An arginine on a loop of the target is the landmark of this binding site, meeting two acidic side chains and a tyrosine from the starting nanobody. The target is a HicA family toxin from a bacterial type II toxin-antitoxin system.

Target sequence: MKGNEFIKRVRKYARANGISFEWHPEMGRGSHGVLILGNHRTVVRNPKDELKTGTLSSMFNQLDLKKEDI

Starting nanobody: EVQLQASGGGLVQAGGSLRLSCAASGSNFFLLETAWYRQSPGKERELVAKSDGEITEYADSVKGRFTISNDAAKNTVDLQMNSLKPEDTAVYYCNAYVFQRRRGSHSSYDVWGQGTQVTVSS

Here is the predicted structure of the unmutated complex.
């Protein structure tokens, strides 16, 4: 899935579960954005690009999410 | 502004172990990337280990002996140093790339801790 789709799905999950959501483009190193879900954060690299499986796994772990949550 | 405080240095015999700890303090921040550097007298500061949560990188000279780890709940980054050699003698510095929320303006920046001396005797 692309980075923008990941952001969209996490935003939907946050709203459905009453968890705070923030998206801050370009606040990571380079052109990376910072995504905050409650007290967790992850970095979204190149939101227009497809996310690799290993990158997705790390992002789920950082946000304390399971694949089935979104 | 976020501050880093390094601790855990000391004198140890070759073959021994030390654990360095770096504690981040401040308000409304997240550690995006964390690293440990070291500097020996007369030499340039060199990367020892870094992590962004996905990728961990080690200097070739410390691979298999040192382990970087972080605790997001405590805002700490540790360096476990095993099988220490006299060549590991240096001042060790922690570094983080932080995202800090502020009312009306957010920022991202590098922050450095004070050094902690590690001395490995033969």
């Amino acid at each position: 899935m692309k980075g923008n789709e990941f952001i969209k799905r996490v935003r939907k999950y946050a709203r459905a579960n009453g968890i705070s959501f923030e998206w801050h483009p370009e606040m990571g190193r380079g052109s990376h954005g910072v995504l905050i879900l409650g007290n967790h954060r992850t970095v979204v690299r190149n939101p227009k690009d497809e996310l690799k499986t290993g990158t997705l796994s790390s992002m789920f772990n950082q946000l304390d999410l399971k694949k089935e949550d979104i | 502004e976020v501050q880093l405080q390094a601790s855990g240095g000391g004198l140890v015999q070759a073959g021994g172990s030390l654990r360095l700890s770096c504690a981040a303090s401040g308000s409304n921040f997240f550690l995006l990337e964390t690293a440990w550097y070291r500097q020996s007298p007369g030499k340039e500061r060199e990367l020892v280990a870094k992590s962004d949560g996905e990728i961990t990188e080690y200097a070739d000279s410390v691979k298999g002996r040192f382990t970087i780890s972080n605790d997001a709940a405590k805002n700490t980054v540790d360096l476990q140093m095993n099988s220490l050699k006299p060549e590991d003698t240096a001042v060790y510095y922690c570094n983080a790339y932080v995202f800090q929320r502020r009312r009306g303006s957010h920022s991202s920046y590098d922050v450095w801790g004070q050094g902690t001396q590690v001395t490995v005797s033969s």

Numbering runs sequentially along each chain, without an antibody scheme. Every structure and outcome here comes from prediction, and no affinity has been measured.

That arginine is R29, and its binder partners are E33, D110 and Y97. Elsewhere, the binder's CDR1 lies along the target strands carrying V34, I36 and R41, CDR2 meets R45 and a helix, and CDR3 reaches E22, H24 and M27. Each variant is built on, and compared with, the best design so far, called the reference.

What does L31I do in CDR1? The replacement is predicted to be neutral, so the reference stays. Leucine and isoleucine make the same backbone hydrogen bond to target R41, which plausibly asks little of the side chain. Binder D52 loses its salt bridge to target R45 in this model, at no evident cost.

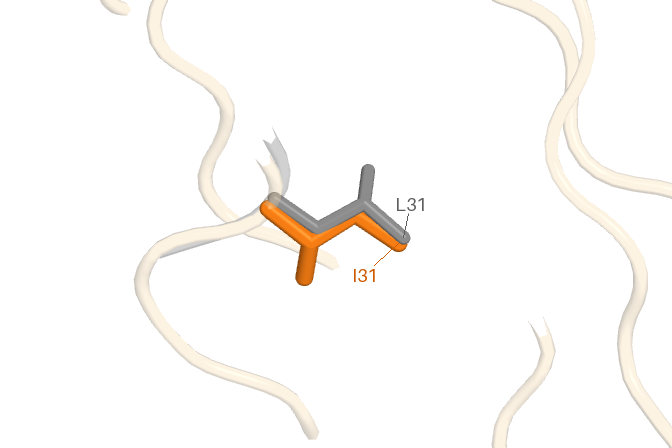
Binder replacement L31I, with the old side chain gray and the new one orange; target residues, blue in the close-ups, are too distant to appear here. Here and below, any dashes link polar atoms that lie close in one sampled model; the text goes by what most predictions agree on, which may be fewer bonds.

How do G53L in CDR2 and D110Y in CDR3 fare together? The variant scores below the reference and is dropped. Where glycine hardly reaches the target, leucine lies against R41, T42 and V43 and hydrogen-bonds through backbone to Q62, but binder D52 loses its own bond to Q62. Y110 replaces the salt bridge to target R29 with packing and a hydrogen bond. The new contacts may not repay those losses, though either replacement could be responsible.

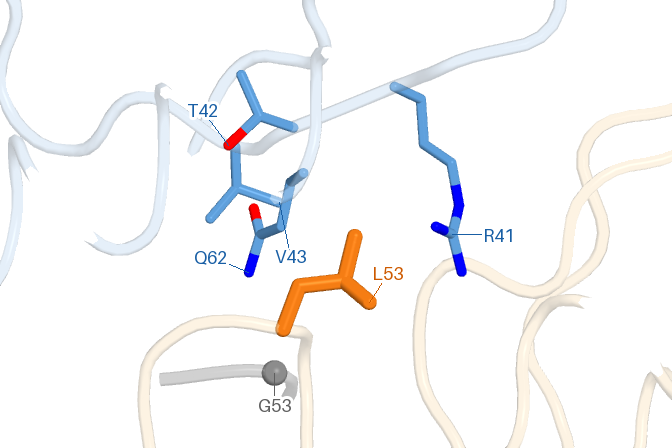
G53L beside target R41, T42, V43 and Q62.

What happens when two aspartates are exchanged, through D52N and D110T? The pair is predicted to be strongly deleterious and is discarded. N52 gives up the salt bridge to target R45 and the backbone hydrogen bond to Q62, merely grazing target H32. T110 only brushes R29, its former salt-bridge partner. Leaving both arginines with less acidic company is a plausible cause, but the effects cannot be separated.

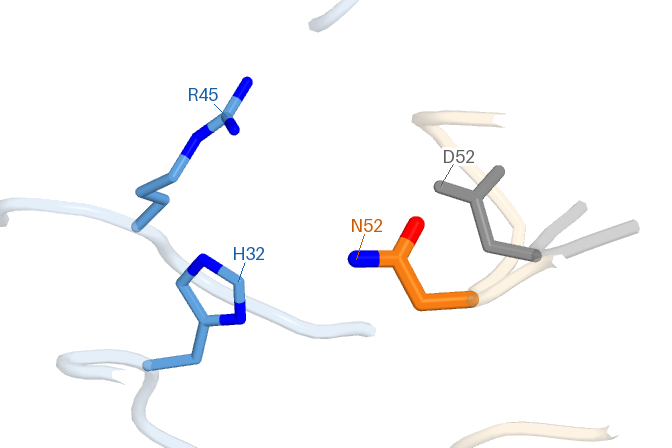
D52N with target H32 and R45.

What about F30M in CDR1 with Y97K in CDR3? This variant scores far below the reference, which stands. F30 normally rests against target I36, N39 and R41, and Y97 against G28 and R29. The variant cannot be placed reliably on the target, so its contacts are unknown. Removing two rings while bringing a positive charge near R29 could account for the result.

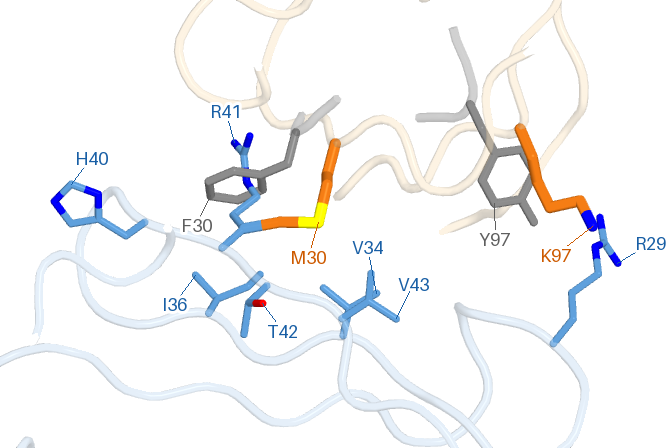
F30M and Y97K with target R29, V34, I36, H40, R41, T42 and V43.

How does Y97F compare? It is computed to be favorable and becomes the reference. Phenylalanine covers target G28 and R29 just as tyrosine does, and binder L32 gains contact with target R41. The hydroxyl has no apparent hydrogen-bond partner on the target, so removing it may avoid the cost of shielding a polar group from water. The contacts themselves explain little of the gain.

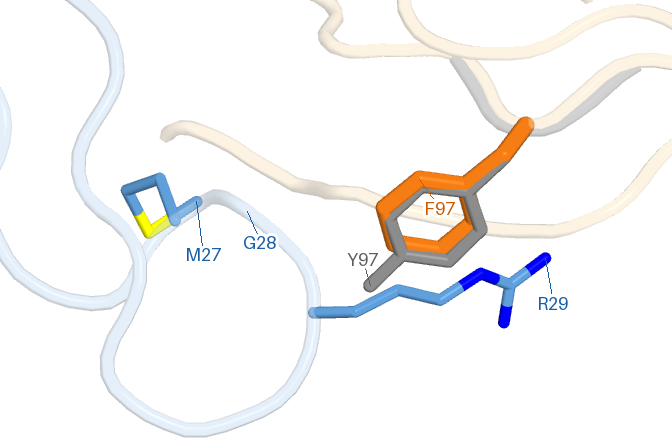
Y97F beside target M27, G28 and R29.

What comes of I55W in CDR2 and R101Y in CDR3? Together they are expected to reduce affinity sharply, and neither is kept. Binder I55 sits at the fringe of target R45, while R101 forms a salt bridge with target E22. No trustworthy binding geometry emerges for the variant. The bulk of tryptophan, the lost positive charge, or both might be to blame.

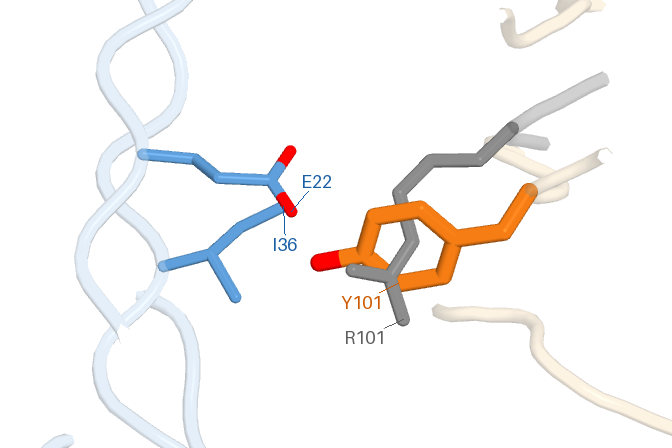
R101Y with target E22 and I36.

Where do L32M and E54N leave the design? They are computed to be highly unfavorable, and the reference is unchanged. Methionine retains leucine's contacts with target V34 and R41. The visible change is in CDR2, where E54 forms a salt bridge with target R45, hydrogen-bonds to T55 and lies against T55 and S58. Asparagine, one carbon shorter, engages only S58. Insufficient reach is a reasonable inference, although L32M may contribute.

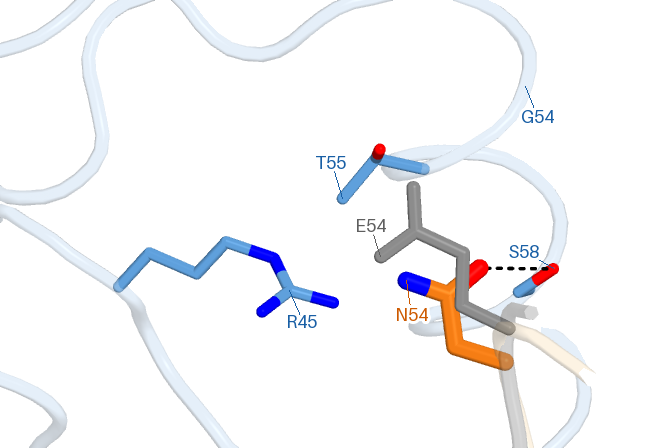
E54N with target R45, G54, T55 and S58.

And E54Q, at the same position? This replacement is expected to enhance affinity and is carried forward. Glutamine gives up the salt bridge and the hydrogen bond to target T55, but hydrogen-bonds to T42, R45, Q62 and the backbone of V43. It also nestles against T55, S58 and M59 in the helix. Its amide has glutamate's reach and can donate as well as accept hydrogen bonds, which probably suits this polar pocket. Nearby, binder I55 settles against target R45, and L32 shifts its contact from R41 to V43.

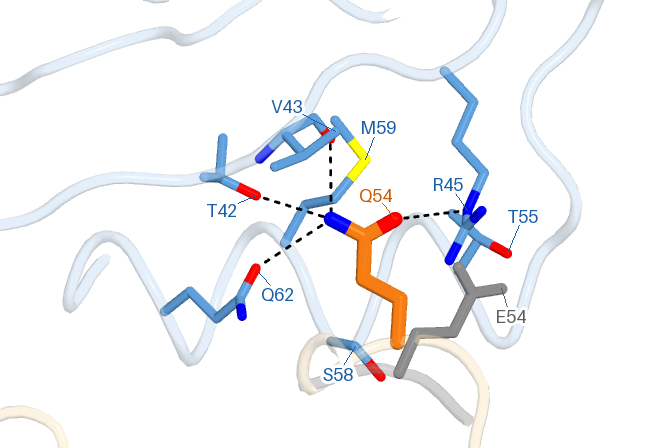
E54Q among target T42, V43, R45, T55, S58, M59 and Q62.

What is the effect of H106Y in CDR3? The variant scores about level with the reference and is not adopted. Tyrosine leans on target H24 as histidine does, suggesting that either ring does the same job.

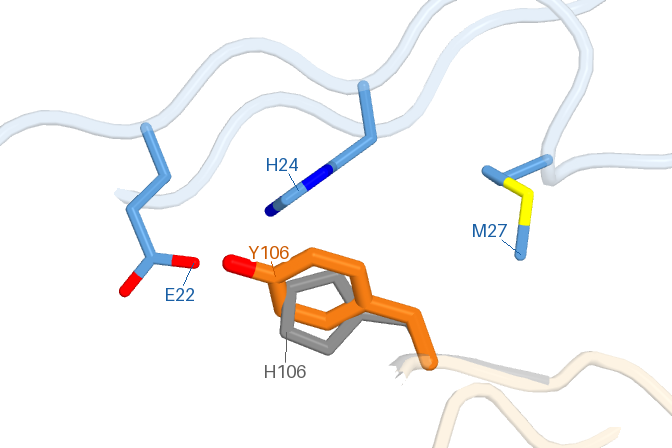
H106Y near target E22, H24 and M27.

What does D52E do in CDR2? It is predicted to be markedly deleterious and is set aside. Glutamate keeps the salt bridge to target R45 and adds hydrogen bonds involving H32 and the backbone at R45, but loses the backbone bond to Q62. Binder Q54 also loses its hydrogen bond to R45, while L32 and F99 lose contact with target V43 and V34, respectively. The extra carbon seems to disturb the surrounding fit, so charge alone is not enough here.

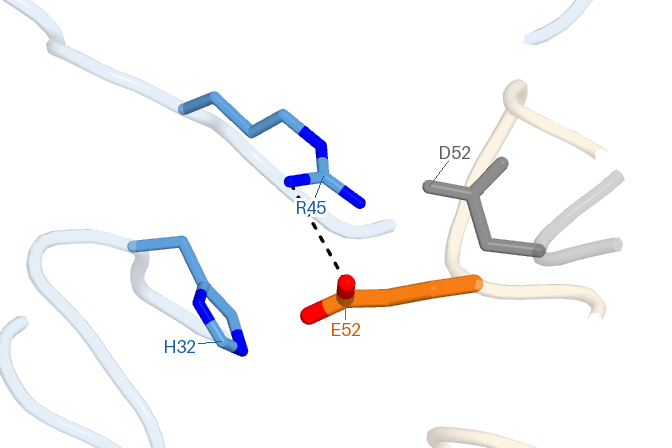
D52E with target H32 and R45.

How does the combination of F30L and Q54F perform? It scores well below the reference, by a large margin, and is dropped. Leucine still touches target I36 and R41 but no longer N39. F54 keeps the contacts with the target helix, yet its ring cannot reproduce glutamine's hydrogen bonds, and binder D52 loses its bond to Q62. The missing polar network is a likely cause, though the smaller residue at 30 may also matter.

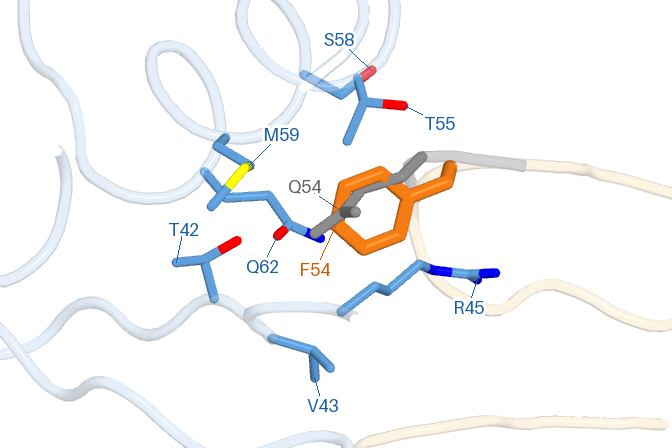
Q54F among target T42, V43, R45, T55, S58, M59 and Q62.

What follows from F99Y and S108I, both in CDR3? A large reduction in affinity is predicted, so the reference holds. F99 spans target H24, M27, V34 and I36. Tyrosine gains hydrogen bonds to E22 and H24 but lets go of M27 and V34. Meanwhile, isoleucine lacks the hydroxyl with which S108 bonds to the backbone of M27, and scarcely reaches that residue. Both replacements loosen the hold on M27, which may explain the outcome.

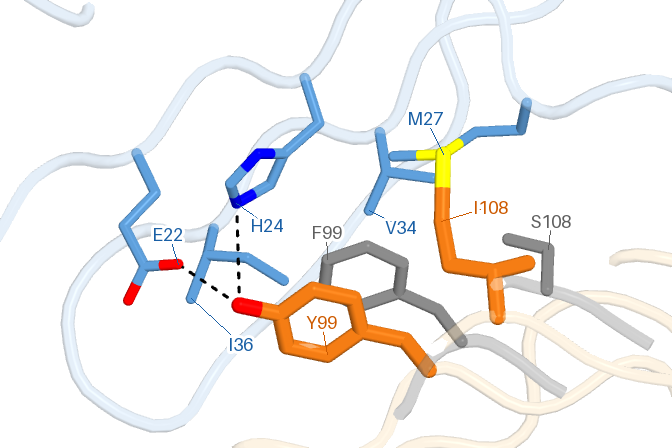
F99Y and S108I with target E22, H24, M27, V34 and I36.

How does the larger ring of F97W fare? It is computed to be unfavorable, and phenylalanine stays. Tryptophan still covers target G28 and R29 and adds a hydrogen bond to the backbone of M27, while binder N95 gains one to R29. These contacts do not explain the decline; the site may simply prefer a compact, nonpolar ring.

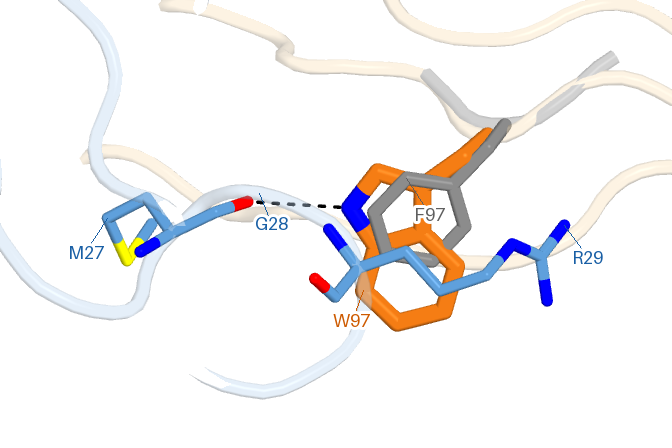
F97W beside target M27, G28 and R29.

What does L32I change in CDR1? Its predicted effect is neutral, leaving the reference in place. Isoleucine keeps the contact with target V34 and loses the one with V43, which suggests that the latter contributes little.

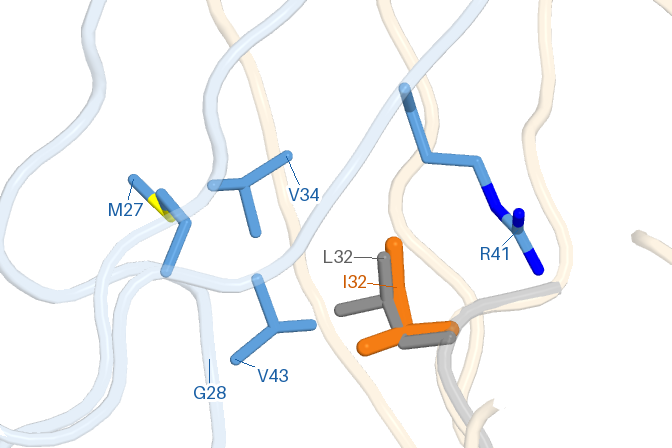
L32I with target M27, G28, V34, R41 and V43.

What do H106R and S108T do together in CDR3? The variant scores above the reference and takes its place. Arginine retains histidine's contact with target H24, extends along M27 and forms a salt bridge with E22. Threonine preserves serine's contact with M27 and its hydrogen bond to that residue's backbone. A long, positive side chain reaching E22 is an appealing explanation, but neither replacement is tested alone.

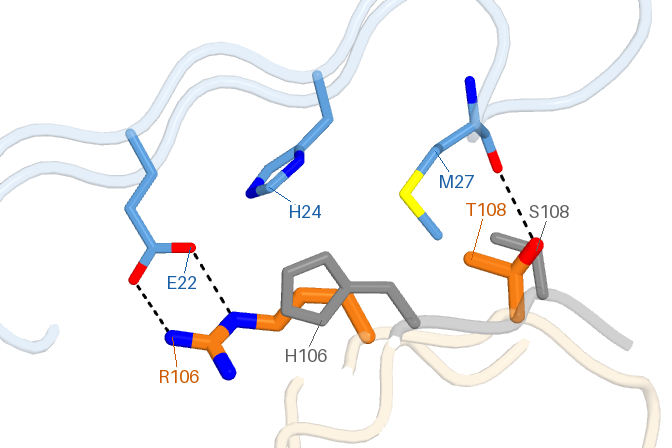
H106R and S108T with target E22, H24 and M27.

What is the result of pairing Q54Y with R106S? The pair is computed to be strongly unfavorable and is not retained. Tyrosine lies against target R45 and the helix and keeps the hydrogen bond to the V43 backbone, but loses those to T42, R45 and Q62. Serine is too short to maintain arginine's contacts with E22 and H24, and only skims M27. Losses at either position could drive the decline.

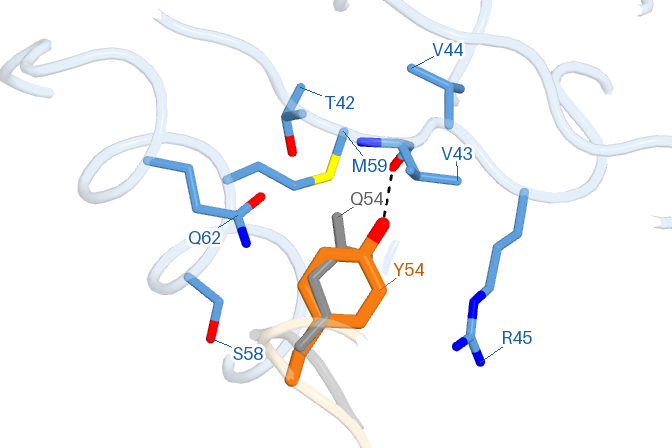
Q54Y among target T42, V43, V44, R45, S58, M59 and Q62.

The best design overall carries E54Q, Y97F, H106R and S108T. It scores far above the starting nanobody, and its interface is predicted with confidence.

Final nanobody: EVQLQASGGGLVQAGGSLRLSCAASGSNFFLLETAWYRQSPGKERELVAKSDGQITEYADSVKGRFTISNDAAKNTVDLQMNSLKPEDTAVYYCNAFVFQRRRGSRSTYDVWGQGTQVTVSS

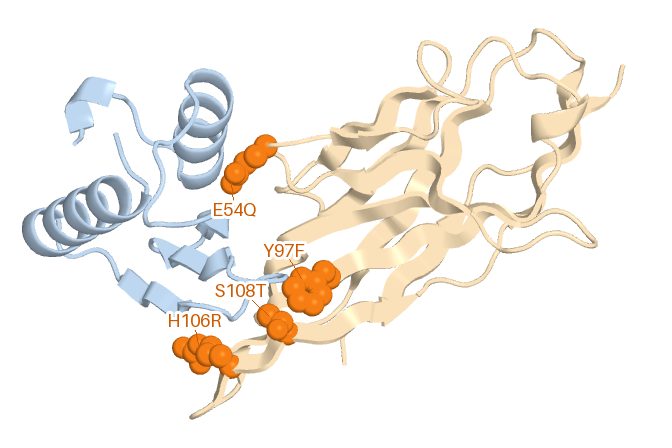
The whole final complex, with the target pale blue, the binder pale orange and side chains that differ from the start shown as orange spheres.

So what does this target want from a binder? In CDR2, the predictions favor glutamine at 54, long enough to hydrogen-bond across the pocket between the target's strand and helix, and a short aspartate at 52 beside R45. At the target's G28 and R29 they favor phenylalanine at 97, with acidic E33 and D110 pairing with the arginine. The favored design also keeps F30 against target I36 and R41, and F99 across H24, M27, V34 and I36. It places arginine at 106 toward target E22 and a small hydroxyl-bearing residue at 108 against the M27 backbone. Binder positions 31 and 32 accept either leucine or isoleucine.

The predictions argue most directly against glutamate at 52 and tryptophan at 97. With less certainty, because the evidence comes from paired replacements, they also disfavor shorter or aromatic residues at 54, changing the phenylalanines at 30 and 99, and removing the charges that face the target's R29, R45 and E22. Added contacts are no guarantee of a better prediction: here, side-chain length and well-matched hydrogen-bond partners appear to count for more.